The target was the alpha-macroglobulin receptor-binding domain-containing protein from the gambiae species complex.

Target sequence: MNIRHRFELDLQKQNTNSNNELRLNVCANYVPSLIDSRSNVALVEVTLPSGYVVDHNPISEQTTENPIQNIRILYGGTSVILYYNSMGSERNCFTVSAYKRFKVALKSPAYVVVYDYYETIRSAIEVYEVDKQYVCEICEEEDCPAECKK

Starting minibinder sequence: HDAYRDLSPEQRIRLRRAARMAERAFRELRRARRARRRGGGDDDDDDDEDAFAAALYQLFRILLHRLLGFSPEELAGMSIREMYNALRDFLRSN

All structures and binding outcomes here were computed predictions, and none was measured in an experiment.

The first variant changed H to Q at position 65, in the binder's second helix, where the histidine had grazed target T120. Predicted binding was stronger than the starting design's, making this the current lead. The glutamine held no lasting contact, so any benefit may have been indirect: binder M21, D48 and L59 gained contacts, while R16 and R17 lost some.

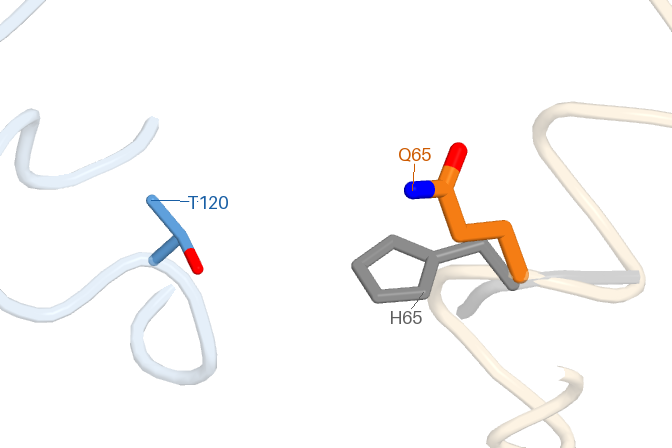
H to Q at position 65 near target T120, with the old side chain gray, the new one orange and target residues blue. Dashes in these pictures mark polar contacts in a single prediction; the discussion ignores those that don't recur across predictions.

Next came R to K at position 66. The arginine had rested against target Y115 and S123 and hydrogen-bonded to the T120 backbone. This mutation would probably compromise binding, and it was dropped. Lysine hydrogen-bonded to target R4 and S123 but lost the packing, suggesting that positive charge alone was not enough here.

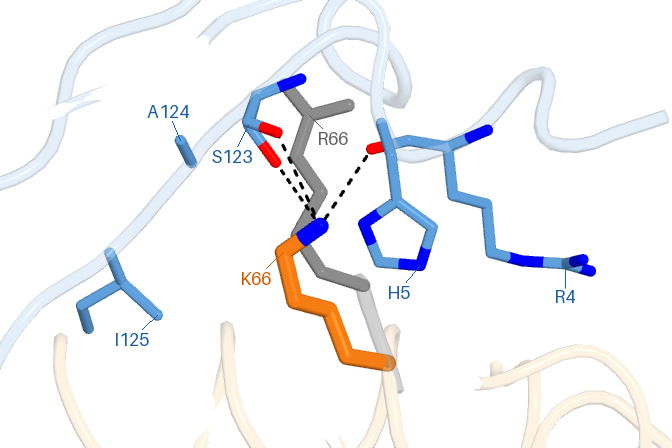
R to K at position 66, overlaid near target R4, H5, S123 and I125.

Three second-helix mutations came together: E to I at position 49, A to R at 54 and Q to R at 58. E49 had brushed target L106, Q58 had brushed target Y111, and A54 had no partner. In silico, the trio raised affinity and became the current lead. Only R58 engaged the target, lying against Y75 and hydrogen-bonding to T78. Its longer reach may have helped, although its effect was not isolated.

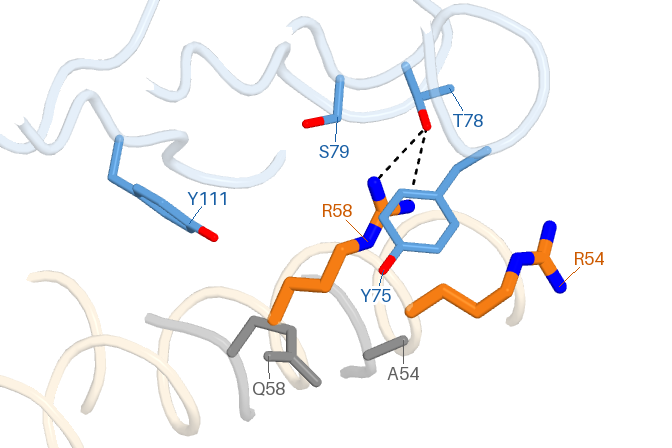
Q to R at position 58 and A to R at 54, with target Y75, T78, S79 and Y111.

The next variant combined A to R at position 3, an unengaged loop site, with R to Q at 14, where the first helix had formed a salt bridge to target E126. Expected binding was far weaker than the current lead's, and both were discarded. Q14 kept a hydrogen bond to E126 without the charge pairing, while R3 touched target I121 but sat near the likewise positive target R4. Either electrostatic change could have been costly.

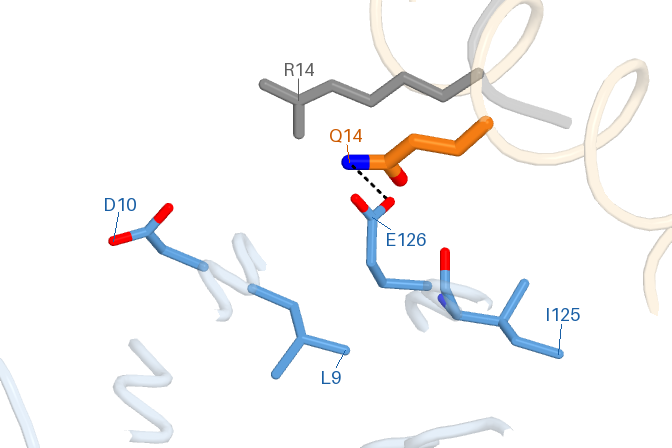
R to Q at position 14, with target L9, D10, I125 and E126.

Q to M at position 11 was then paired with R to F at 14. The glutamine had leaned on target H5, and the arginine had paired with target E126. Binding would probably be severely compromised, so the current lead stayed. No reliable bound arrangement emerged, leaving no contacts to interpret, though phenylalanine could not have replaced the salt bridge.

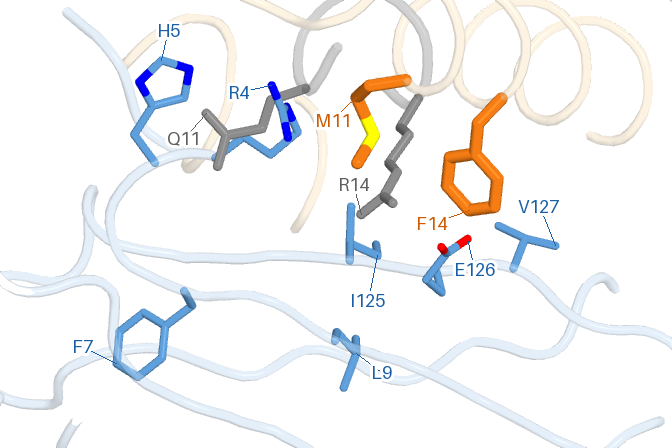
R to F at position 14 and Q to M at 11, with target residues including H5 and E126.

Another variant made R to L at position 5, R to H at 14 and F to T at 52. R5 had been unengaged, R14 had paired with target E126, and F52 had covered target L106, K107 and S108. Computed affinity fell, and none was kept. L5 found no partner, T52 only skimmed the target loop, and H14 hydrogen-bonded to E126 without a salt bridge. Every replacement of R14 had accompanied a predicted loss, which pointed to its charge, although none was tested alone.

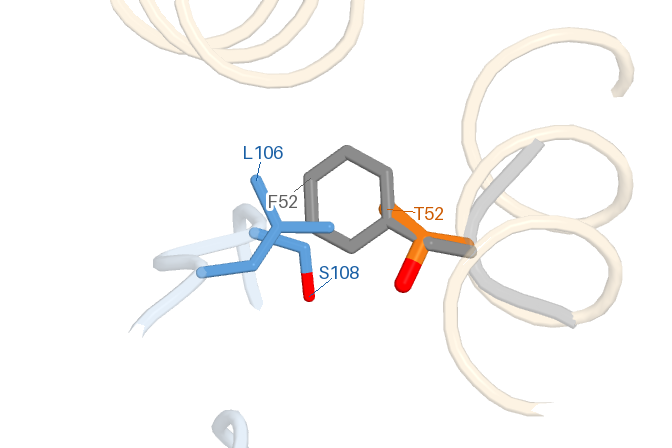
F to T at position 52, overlaid near target L106 and S108.

In the second helix, D to E at position 48 came with A to V at 55. D48 had touched target V104 and hydrogen-bonded to the A105 backbone, while A55 had grazed target S50 and S108. The pair was expected to bind more strongly and became the current lead. The longer E48 added packing and a backbone hydrogen bond at target L106, and V55 settled against target Y111. Both plausibly filled space that the shorter side chains had left open.

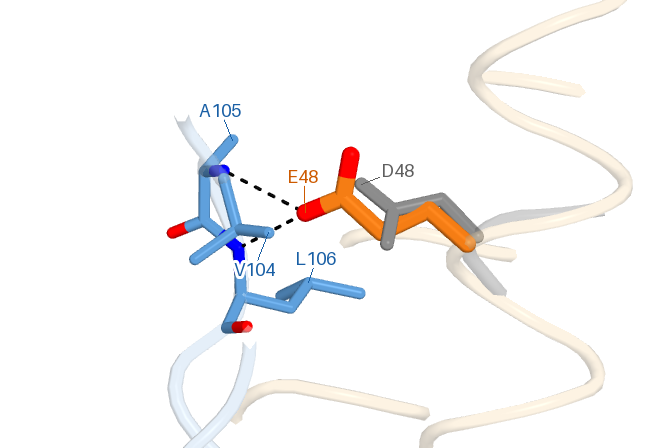
D to E at position 48, overlaid near target V104, A105 and L106.

V to S at position 55 then replaced the valine lying against target Y111. Binding would probably suffer, so valine stayed. Serine made only glancing contact with target S108, P109 and Y111. This single mutation suggested that the site needed enough nonpolar bulk to meet the tyrosine ring.

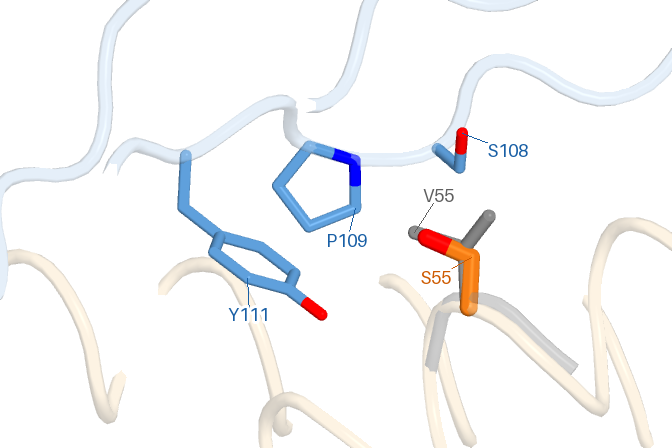
V to S at position 55, with target S108, P109 and Y111.

In the first helix, E to R at position 10 accompanied M to V at 21. E10 had no lasting partner, whereas M21 had contacted target P109, V127, Y134 and I138. In silico, affinity rose, and both were carried forward. R10 formed a salt bridge with target D10, and V21 retained those nonpolar contacts except Y134. Reversing the charge near an acidic residue may have helped, but the two contributions could not be separated.

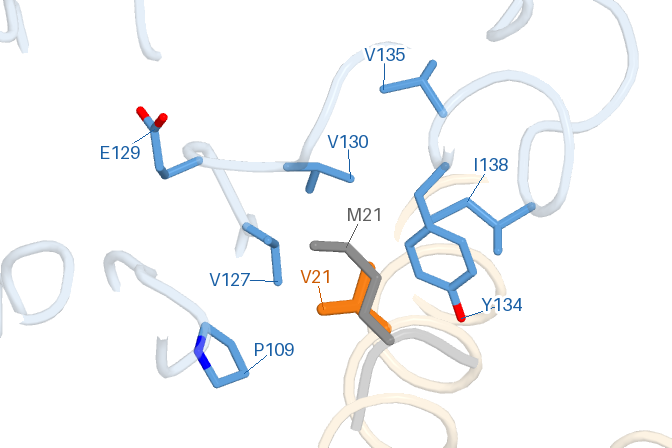
M to V at position 21, with target residues including P109, V127, Y134 and I138.

F to V at position 52 was next combined with R to L at 66. F52 had spanned target L106 through P109, while R66 had touched target R4 and S123 and hydrogen-bonded to their backbones and that of I121. Predicted binding was stronger, giving a new current lead. V52 kept contact with target L106 and S108, L66 nestled against target H5 and I125, and binder Q65 gained a backbone hydrogen bond to target R4. Together with the lysine result, this suggested that packing mattered more than charge at 66, though V52 might also have contributed.

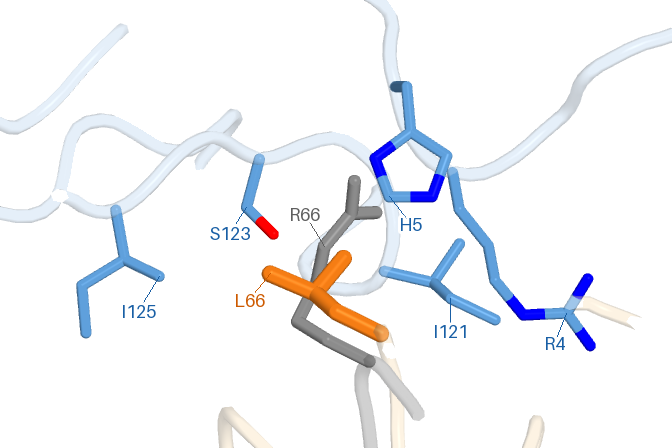
R to L at position 66, with target R4, H5, I121, S123 and I125.

I to R at position 13 came with A to S at 25. I13 had no persistent contact in the current lead, and A25 had rested on target P109. Binding would probably be about the same, and neither was adopted. S25 preserved its contact, and R13 formed salt bridges with target E142 and D143. Such bridges may bring little when water competes for the charges.

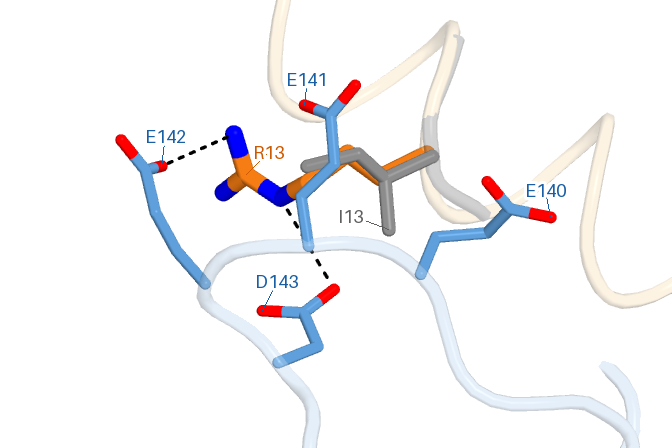
I to R at position 13, with target E140, E141, E142 and D143.

The following variant made R to N at position 20, I to L at 49 and L to Y at 59. R20 had been unengaged, I49 had brushed target L106, and L59 had lain against target P109 and Y111. Computed affinity dropped sharply, and the set was rejected. N20 stayed unengaged, L49 met target L106, and Y59 additionally reached target I125 and V127. However, binder V55 lost its hold on P109 and Y111, so the larger ring may have crowded its neighbor.

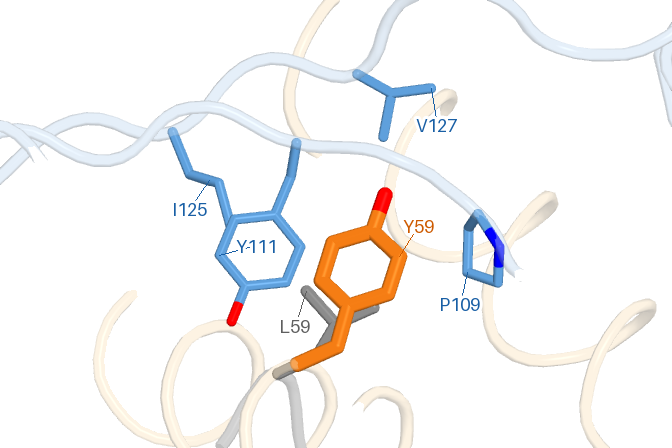
L to Y at position 59, with target P109, Y111, I125 and V127.

Another trio comprised I to D at position 49, L to D at 59 and L to Y at 66. These residues had respectively grazed target L106, contacted P109 and Y111, and contacted H5 and I125. Expected binding was far weaker, and the current lead stood. The binder shifted, with D49 unengaged, D59 touching only target Y111, and Y66 against target V113, S123 and I125. Placing a charge on the nonpolar patch at 59 was a plausible cause, though not an isolated one.

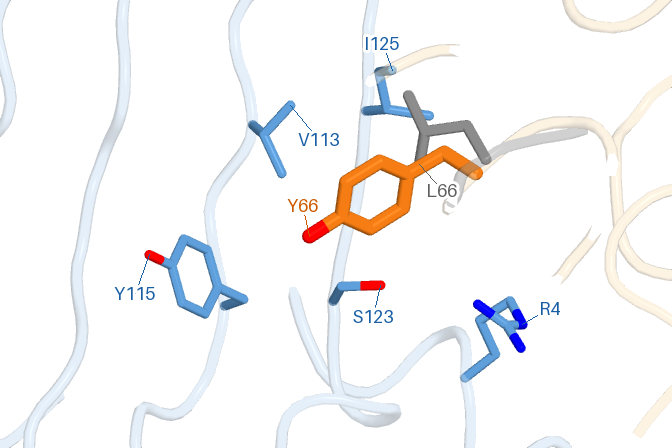
L to Y at position 66, overlaid near target R4, V113, Y115, S123 and I125.

I to R at position 13 returned, now with L to M at 91 in the third helix. Neither original residue had held on to the target. Binding would probably be essentially unchanged, so neither mutation was retained. M91 made no lasting contact, and R13 again paired with target E142 and D143, reinforcing the inference that this acidic stretch offered little.

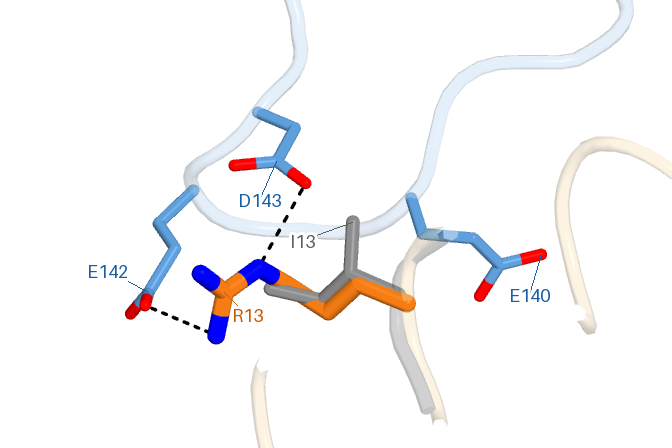
I to R at position 13, with target E140, E142 and D143.

V to W at position 21 was paired with E to W at 28. V21 had rested on target P109, and E28 had skimmed target L106 and K107. In silico, affinity fell, and both were set aside. W21 spread across target L106 through P109, Y134 and I138, and W28 met L106. Yet the binder shifted and R14 lost its salt bridge to target E126, suggesting that the bulky rings had displaced a more valuable interaction.

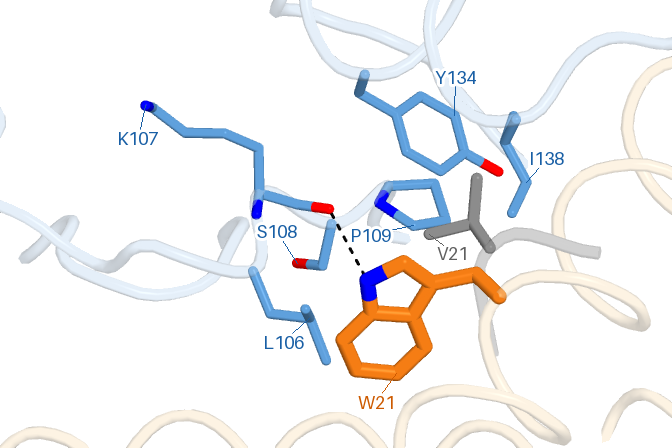
V to W at position 21, overlaid near target L106 through P109, Y134 and I138.

The best design overall was therefore the lead established by F to V at position 52 and R to L at 66. It also carried R10, V21, E48, I49, R54, V55, R58 and Q65, and was predicted to bind far better than the start, with a confidently modelled interface.

Final sequence: HDAYRDLSPRQRIRLRRAARVAERAFRELRRARRARRRGGGDDDDDDEIDAVARVLYRLFRILLQLLLGFSPEELAGMSIREMYNALRDFLRSN

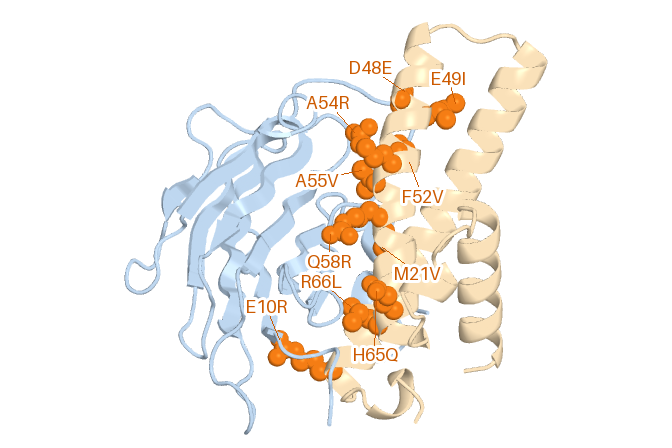
The final complex, with the target pale blue, the binder pale orange and side chains that differ from the start as orange spheres.

The predictions favored a binder with modest nonpolar side chains along the target's hydrophobic surface: V21, V55 and L59 around target P109 and Y111, V52 beside target L106, and I62 and L66 against target I125. Around these, they favored binder R14 paired with target E126, E48 reaching the backbone of target A105 and L106, and R54 and R58 near target Y75 and E45, respectively. They argued against serine at 55 and lysine at 66 and, less directly because the mutations came in groups, against replacing R14, putting aspartate or tyrosine at 59, or placing tryptophans at 21 and 28. Extra salt bridges to target E142 and D143 brought no clear predicted gain.